Interviewer: This site sets greasy, partly aromatic surface beside acidic and basic groups. How can a binder cover the first without mishandling the charges? The target is an Imm33 domain-containing protein from Ferrimonadaceae.
Target sequence: MTDSQVTQGHRAEWLIVSQQVLDGALPGFVYRERPMGVGDSGWRVFSGEESGEYLAVPAHTQLLGCSELLARLPELAPQLVGPVGRVWERLDGRWTRVSDQGESE

Interviewer: The binder is a nanobody, and residues in both chains are numbered sequentially along the sequence.
Starting binder sequence: QVQLVESGGGLVRPGGSLRLSCAASGSIKMVVSVGWYRQAPGKQRELVARISLLGRTEYADSVKGRFTISRDNAKNAVYLQMNSLKPEDTAVYYCNAFIRGDRTEDYWGQGTQVTVSS

Backbone model:
């Protein structure tokens, strides 16, 4: 147990959040993809109203500690759970896990 | 409602190049991740290249350095530039995309034939 945790050696994990969410938009599209590097949780937190063009601009996303995001948006904690491939969408005010074809747990 | 249409396949000699295109149309909020798979007769479909929403790319070892995937989010399109083609690259190439729309799910195109032959 302790040896495995020590060899992973990672500090607090970070995620990618859109500037729209940081500017106050409610999160509405949250998913976990394969981490890009050391410390990346794989979580991406977007409003769900961003275009692909918007997200392609580097200044429109930021790295943020997972703990820092949850301090700002504690209600998001249930959505930051699950394996790589997990997808959440907010529809009609409710979070929904994307269908079985999206591969989960 | 959502459709993926591949184009750009054809016959080419070894060492040649082709550029595949995949365009998504229909009721689309966002193309999240998208890529190319290929299947030769009698073989399993295999990943060739994939690109995420934020631009992270992944390549099969057999094509690394020869193929380049890219995307144009304004057009909901993805491209595969295939250089230094070999007979072993002969296959039907399929576009696959995870798309947010009326339903958020995976979609597959009909496939485009690539044949590398003397």
């Amino acid at each position: 147990m302790t040896d495995s945790q020590v060899t992973q050696g990672h500090r607090a994990e970070w995620l990618i959040v859109s500037q729209q969410v940081l500017d106050g938009a409610l999160p509405g599209f949250v998913y976990r993809e394969r981490p890009m590097g050391v410390g990346d949780s794989g979580w991406r937190v977007f409003s769900g109203e961003e275009s692909g063009e918007y997200l392609a601009v580097p200044a429109h996303t930021q790295l943020l500690g997972c703990s820092e995001l949850l301090a700002r948006l504690p209600e998001l904690a249930p959505q930051l759970v699950g394996p790589v491939g997990r997808v959440w969408e907010r529809l009609d005010g409710r979070w929904t896990r994307v269908s079985d074809q999206g591969e989960s747990e | 409602q959502v459709q993926l249409v591949e184009s750009g396949g054809g016959l080419v000699r070894p060492g040649g190049s082709l550029r595949l295109s995949c365009a998504a149309s229909g009721s689309i909020k966002m193309v999240v991740s998208v890529g190319w798979y290929r299947q030769a007769p009698g073989k399993q479909r295999e990943l060739v290249a994939r690109i995420s929403l934020l631009g992270r790319t992944e390549y099969a070892d057999s094509v690394k350095g020869r193929f380049t995937i890219s995307r144009d989010n304004a057009k909901n399109a993805v491209y595969l530039q295939m250089n230094s083609l070999k007979p072993e690259d002969t296959a039907v190439y399929y576009c696959n995309a995870f798309i947010r729309g009326d339903r958020t799910e995976d979609y597959w195109g009909q496939g485009t034939q690539v044949t590398v032959s003397s």

Designer: Every structure and outcome discussed here is computed; none has been measured. In the starting model, binder Met30 and Val32 in CDR1 touch target Phe29, while CDR2 lays Leu53 and Leu54 against target Phe46. In CDR3, Arg100 forms a salt bridge with target Glu89, and Phe98 covers Val87 and Val98. Each variant changes the best design so far, which at first is this one.

Interviewer: Take p.Glu58Ser/p.Asp106Glu. What do the old residues do?

Designer: Glu58, in CDR2, forms a salt bridge with target Arg34. Asp106, in CDR3, only grazes Gln101. With both substitutions the modelled interaction is essentially unchanged, so the starting design stays. Neither new side chain holds a steady contact, but Lys29 gains a salt bridge with target Glu49. That may offset the lost one.

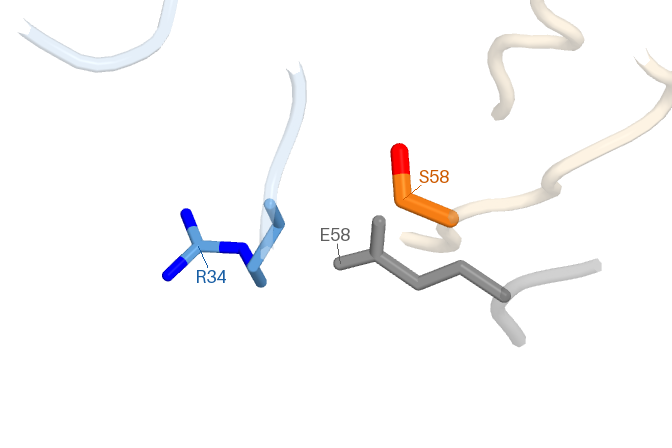
Close-up of p.Glu58Ser beside target Arg34, with the old side chain in gray, the new one in orange and the target in blue. Only one of the repeated predictions is pictured each time, with dashes for its possible hydrogen bonds; only those that persist from model to model count as bonds in the text.

Interviewer: And p.Ser52Arg/p.Thr104His?

Designer: Ser52, in CDR2, lightly brushes target Glu33. Thr104, in CDR3, hydrogen-bonds to Glu89 and rests on Val98. The modelled interaction gets weaker, and the variant is dropped. Arg52 finds a salt bridge with target Glu103, but the binder shifts, His104 loses the Glu89 hydrogen bond and Phe98 leaves Val87. The new charge pair probably doesn't repay those losses.

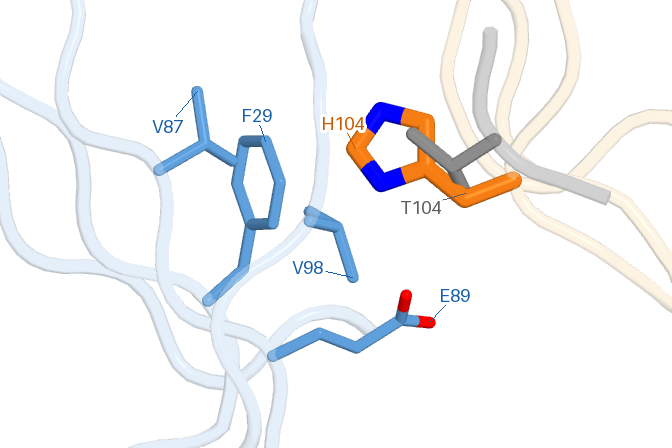
Close-up of p.Thr104His with target Phe29, Val87, Glu89 and Val98.

Interviewer: What about p.Val32Ala/p.Glu58Gln?

Designer: Val32 touches target Phe29, and Glu58 has its salt bridge with Arg34. Here the modelled interaction gets much weaker, so the starting design remains the reference. The model settles on no dependable arrangement, leaving no new contacts to interpret. Ala offers less greasy surface than Val, and Gln lacks Glu's charge, but the pair can't be separated.

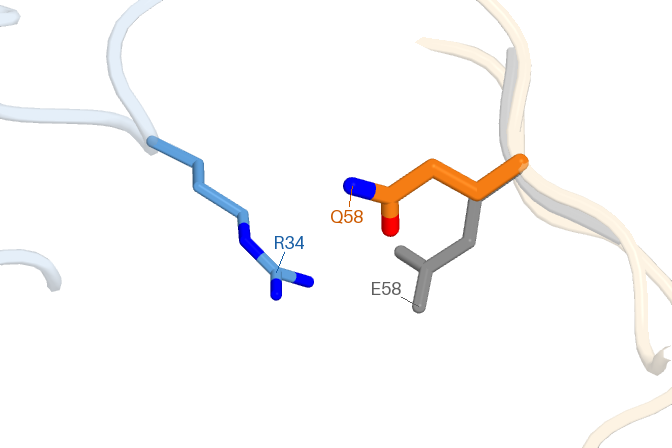
Close-up of p.Glu58Gln near target Arg34, with the variant laid onto the earlier design's pose.

Interviewer: Next, p.Met30His/p.Arg100Ile.

Designer: Met30 lies on target Phe29. Arg100 does more: it touches Phe29 and Gly48, hydrogen-bonds to Gly48's backbone and pairs its charge with Glu89. The modelled interaction gets far weaker, and the variant is set aside. Again no reliable placement emerges. Ile can't replace a positive charge opposite Glu89, which is a likely part of the problem, though His30 may contribute.

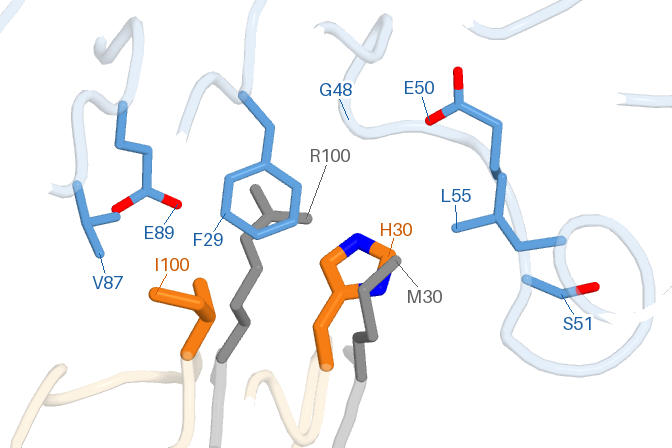
Close-up of p.Met30His and p.Arg100Ile with target residues including Phe29, Gly48, Leu55 and Glu89.

Interviewer: Then p.Ser52Asn/p.Leu53Gln, two neighbours in CDR2.

Designer: Ser52 has only its light brush with Glu33, whereas Leu53 sits against target Phe46 and Leu55. The modelled interaction weakens, so nothing is carried forward. Yet both newcomers make hydrogen bonds, Asn52 to Glu33 and Gln53 to Tyr31. The binder shifts, and Leu54 loses Phe46. Perhaps polar Gln suits this greasy surface less well than Leu.

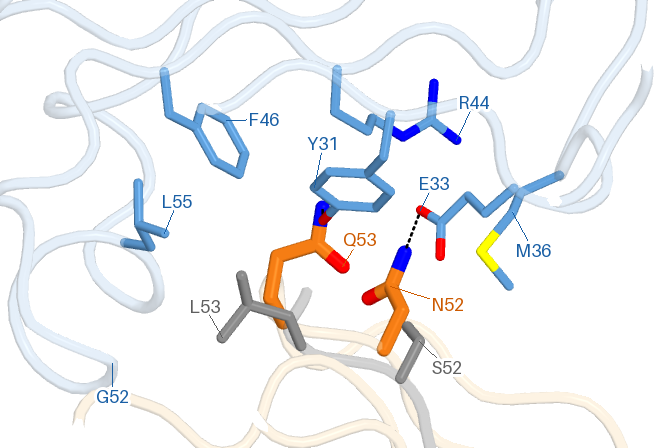
Close-up of p.Ser52Asn and p.Leu53Gln with target residues including Tyr31, Glu33, Phe46 and Leu55.

Interviewer: What happens with p.Ser52Thr/p.Thr104Val?

Designer: The old Ser52 barely meets Glu33; Thr104 has the hydrogen bond to Glu89 and the contact with Val98. The modelled interaction becomes much weaker, and the starting design stands. Thr52 behaves like Ser52. Val104 touches Glu89 and Val98, with its backbone hydrogen-bonding to Glu89. These contacts don't explain so large a drop, though Val's side chain has no polar group to offer the acid.

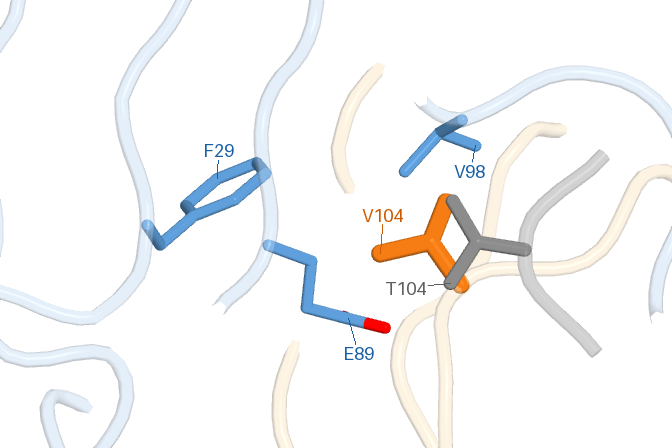
Close-up of p.Thr104Val with target Phe29, Glu89 and Val98.

Interviewer: The same Val appears in p.Arg56Leu/p.Thr104Val. What does Arg56 contribute?

Designer: Arg56, in CDR2, lies along target Arg34 and Met36, while Thr104 keeps its role at Glu89. This variant is also rejected: the modelled interaction is plainly weaker. Leu56 still reaches Arg34 and Met36 and adds Glu33, and Val104 gains Phe29. However, the binder moves, separating Phe98 from Val87 and Arg100 from Phe29. That disturbance in CDR3 may outweigh the added contacts.

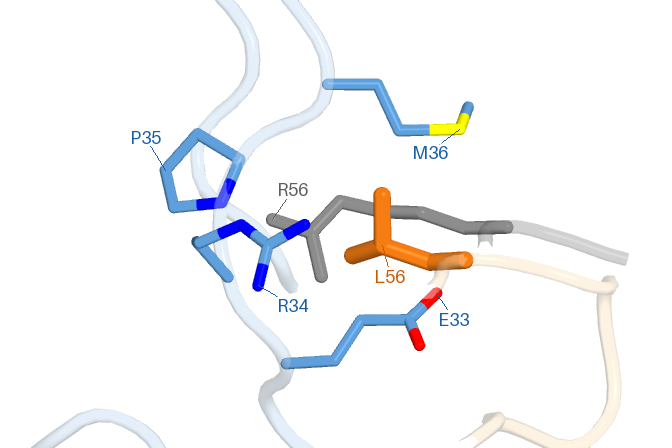
Close-up of p.Arg56Leu with target Glu33, Arg34, Pro35 and Met36.

Interviewer: Now p.Ser52Thr/p.Phe98Gly.

Designer: Ser52 has little to lose, but Phe98, in CDR3, covers target Val87 and Val98. A large weakening of the modelled interaction follows, and the starting design is kept. Gly98 holds no steady contact. The binder shifts, Thr104 loses its contacts with Glu89 and Val98, and Arg100 loses its hydrogen bond to Gly48. Removing a large aromatic side chain is the likelier cause.

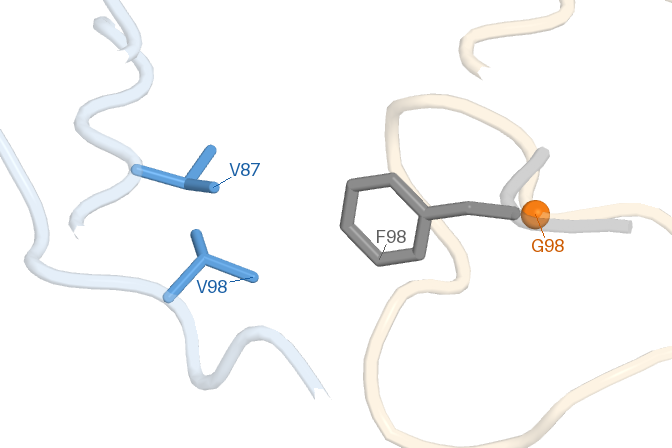
Close-up of p.Phe98Gly with target Val87 and Val98.

Interviewer: And p.Thr104Val/p.Asp106Gly?

Designer: Thr104 has its polar link to Glu89, and Asp106 just skims Gln101. The modelled interaction falls off sharply, so this goes no further. Val104 touches Phe29, Glu89 and Val98 and keeps a backbone hydrogen bond to Glu89. Gly106 only grazes the loop at Ser99 to Gln101, and Arg100 leaves Phe29. A greasy side chain beside an acid may be part of the cost.

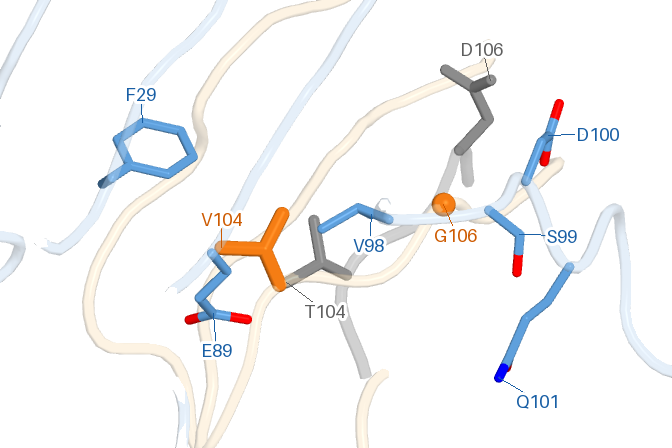
Close-up of p.Thr104Val and p.Asp106Gly with target residues including Phe29, Glu89, Val98 and Asp100.

Interviewer: What of p.Leu54Arg/p.Asp106Tyr?

Designer: Leu54, in CDR2, rests on target Ile16 and Phe46; Asp106 makes only that faint contact with Gln101. The modelled interaction gets much weaker, and the starting design still leads. Arg54 touches Ile16 and hydrogen-bonds to Thr61, but loses Phe46. Tyr106 finds nothing steady. The binder also shifts, bringing its Arg50 near target Arg34, where like charges repel. A charged side chain probably suits this greasy patch poorly.

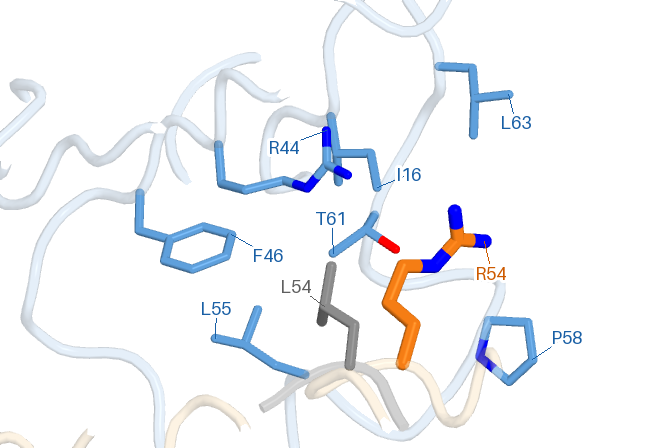
Close-up of p.Leu54Arg with target residues including Ile16, Arg44, Phe46 and Thr61.

Interviewer: Next is p.Met30Phe/p.Glu105Ser.

Designer: Met30 touches Phe29, while Glu105, in CDR3, has no steady contact with the target. The modelled interaction gets stronger, and both substitutions are carried forward. Phe30 reaches Phe29, Phe46, Glu50 and Leu55, a broader footprint that plausibly helps. Lys29 also gains a salt bridge with Glu49. Ser105 touches nothing steadily, so its share is unknown.

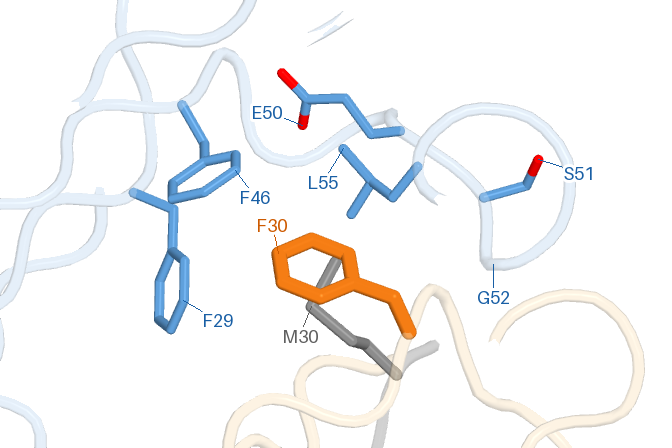
Close-up of p.Met30Phe with target residues including Phe29, Phe46, Glu50 and Leu55.

Interviewer: From there, p.Lys29Glu/p.Phe30Tyr changes two adjacent CDR1 residues. What is at stake?

Designer: Lys29 has the salt bridge with Glu49 and a backbone-to-backbone hydrogen bond with Gly52. Phe30 has its broad greasy contact. The modelled interaction gets far weaker, so Lys29 and Phe30 stay. Glu29 holds nothing steady, and Tyr30 keeps Phe29 and Leu55 but loses Phe46 and Glu50. Placing a negative charge near acidic Glu49 is a likely fault, though Tyr30 may share it.

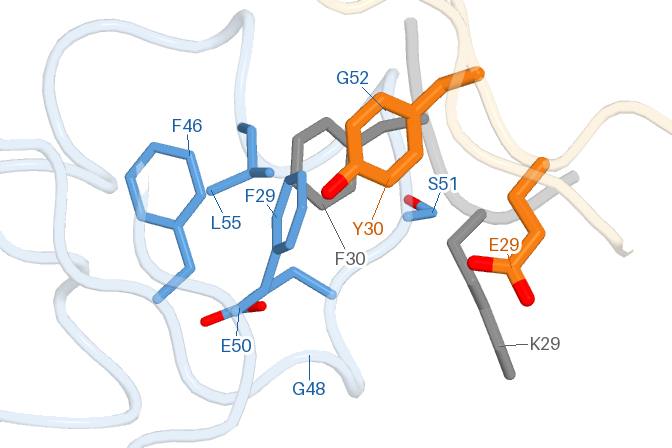
Close-up of p.Lys29Glu and p.Phe30Tyr with target residues including Phe29, Phe46, Glu50 and Leu55.

Interviewer: Then p.Phe30Tyr/p.Thr104His leaves Lys29 alone.

Designer: Phe30 has the same broad contact, and Thr104 now touches Phe29 and hydrogen-bonds to Glu89. Once more the modelled interaction is much weaker, and the best design so far is unchanged. His104 does keep the Glu89 hydrogen bond. Tyr30, however, loses Phe29, Phe46 and Glu50, and Lys29 loses both its partners. Tyr's added polarity may fit this greasy surface less well.

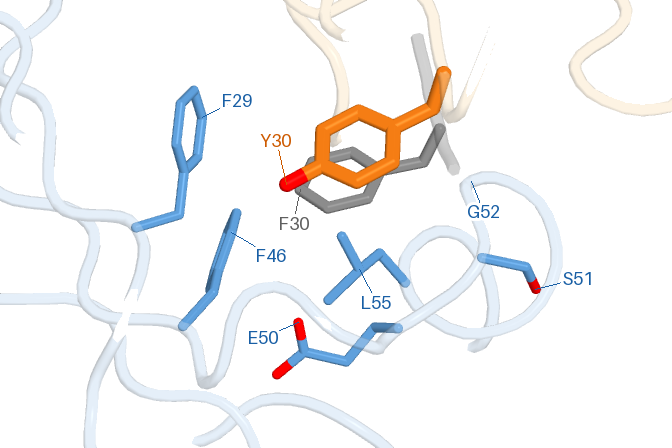
Close-up of p.Phe30Tyr with target residues including Phe29, Phe46, Glu50 and Leu55.

Interviewer: How about p.Arg100Lys/p.Asp106Asn?

Designer: Arg100 touches Phe29 and Gly48, hydrogen-bonds to Gly48's backbone and pairs with Glu89; Asp106 has no steady contact in this design. The modelled interaction strengthens, making this the best design so far. Lys100 gives up the Gly48 hydrogen bond but keeps the salt bridge. Asn106 hydrogen-bonds to the backbone of target Asp100 and touches Gln101. Removing a negative charge near that acid may help, but the two effects aren't separated.

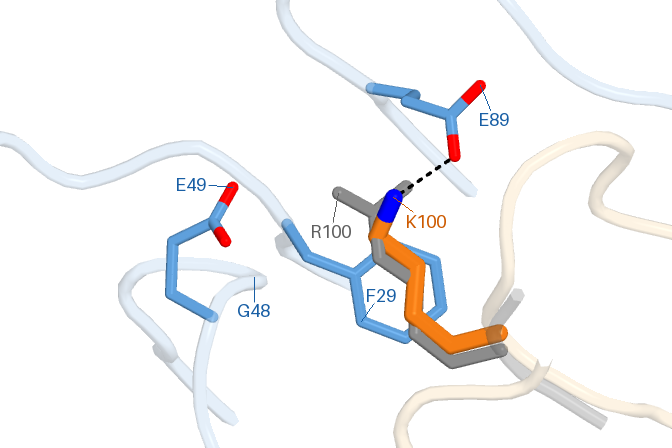
Close-up of p.Arg100Lys with target Phe29, Gly48, Glu49 and Glu89.

Interviewer: And p.Lys29Thr/p.Phe98Asn?

Designer: Lys29 pairs with Glu49 and shares the backbone bond with Gly52. Phe98 covers Val87 and Gln101. The modelled interaction gets weaker, so both old residues remain. Thr29 keeps the backbone bond but has no charge for Glu49. Asn98 merely skims Asp100 to Gly102, and Phe30 loses Phe46 and Glu50. Swapping an aromatic side chain for a small polar one is a plausible reason.

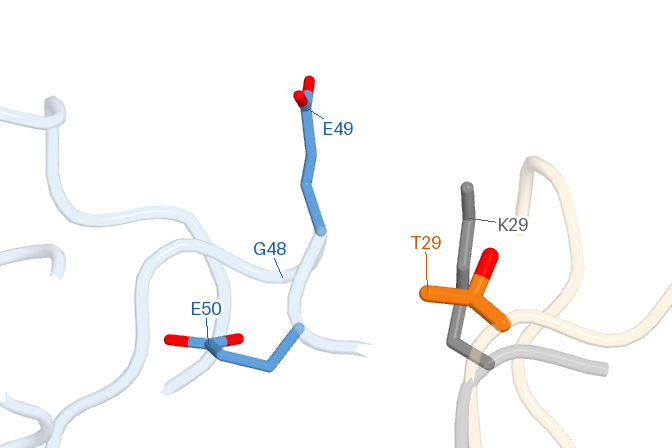
Close-up of p.Lys29Thr with target Gly48, Glu49 and Glu50.

Interviewer: What does p.Lys29Asn/p.Leu54Phe do?

Designer: Lys29 has those same two partners, and Leu54 now touches only Ile16. The modelled interaction gets stronger, and both substitutions are kept. Asn29 loses the salt bridge but hydrogen-bonds to Gly48's backbone and keeps the backbone bond with Gly52. Phe54 spreads over Ile16, Met36, Arg44, Phe46 and Thr61. Its larger aromatic surface likely helps, though Asn29 may too.

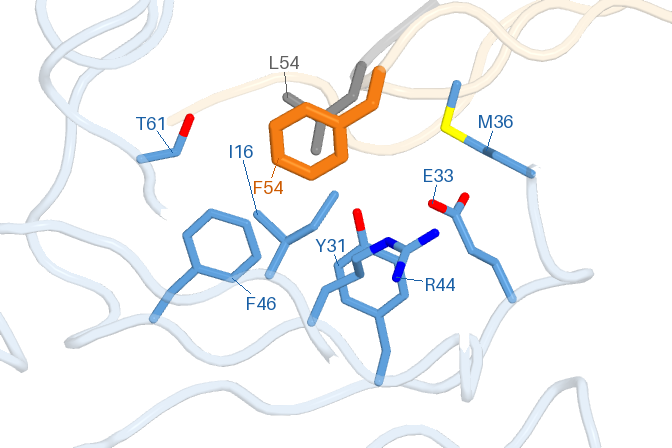
Close-up of p.Leu54Phe with target residues including Ile16, Met36, Arg44, Phe46 and Thr61.

Interviewer: Where does that leave the binder?

Designer: This last variant is the best overall, with a modelled interaction much stronger than the starting design's. It carries Asn29, Phe30, Phe54, Lys100, Ser105 and Asn106.
Final binder sequence: QVQLVESGGGLVRPGGSLRLSCAASGSINFVVSVGWYRQAPGKQRELVARISLFGRTEYADSVKGRFTISRDNAKNAVYLQMNSLKPEDTAVYYCNAFIKGDRTSNYWGQGTQVTVSS

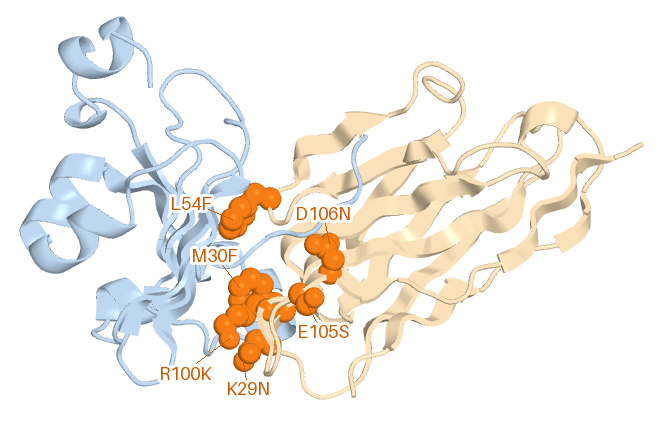
The whole final complex, with the target in pale blue, the binder in pale orange and the side chains that differ from the start as orange spheres.

Interviewer: So what does this target want from a binder?

Designer: The predictions favor greasy side chains over the Phe29, Phe46 and Leu55 surface. At position 30, Phe does better than Met, while Tyr appears only in much weaker pairs. At 54, Phe is favored over Leu, and Arg looks unsuitable. Leu53 and Val32 are best kept, though their replacements were never tested alone.

In CDR3, the predictions favor an aromatic residue at 98, since Gly and Asn both come in weaker variants. Position 100 wants a positive charge facing Glu89: Lys serves, while Ile sits in a failing pair. Thr104 deserves keeping, because every variant with Val or His there is weaker, even when contact with Glu89 survives.

At 29, Lys and Asn both occur in favored designs, but Glu, facing acidic Glu49, is best avoided. Asn106 is favored alongside Lys100, with its own share unresolved. Glu58's salt bridge seems dispensable in one pairing, so a charge pair isn't automatically worth protecting. Gains at 52 don't rescue any variant either. The broad lesson is to cover the greasy surface with aromatic side chains, answer Glu89 with a positive charge, and judge a new contact by what the rest of the interface gives up for it.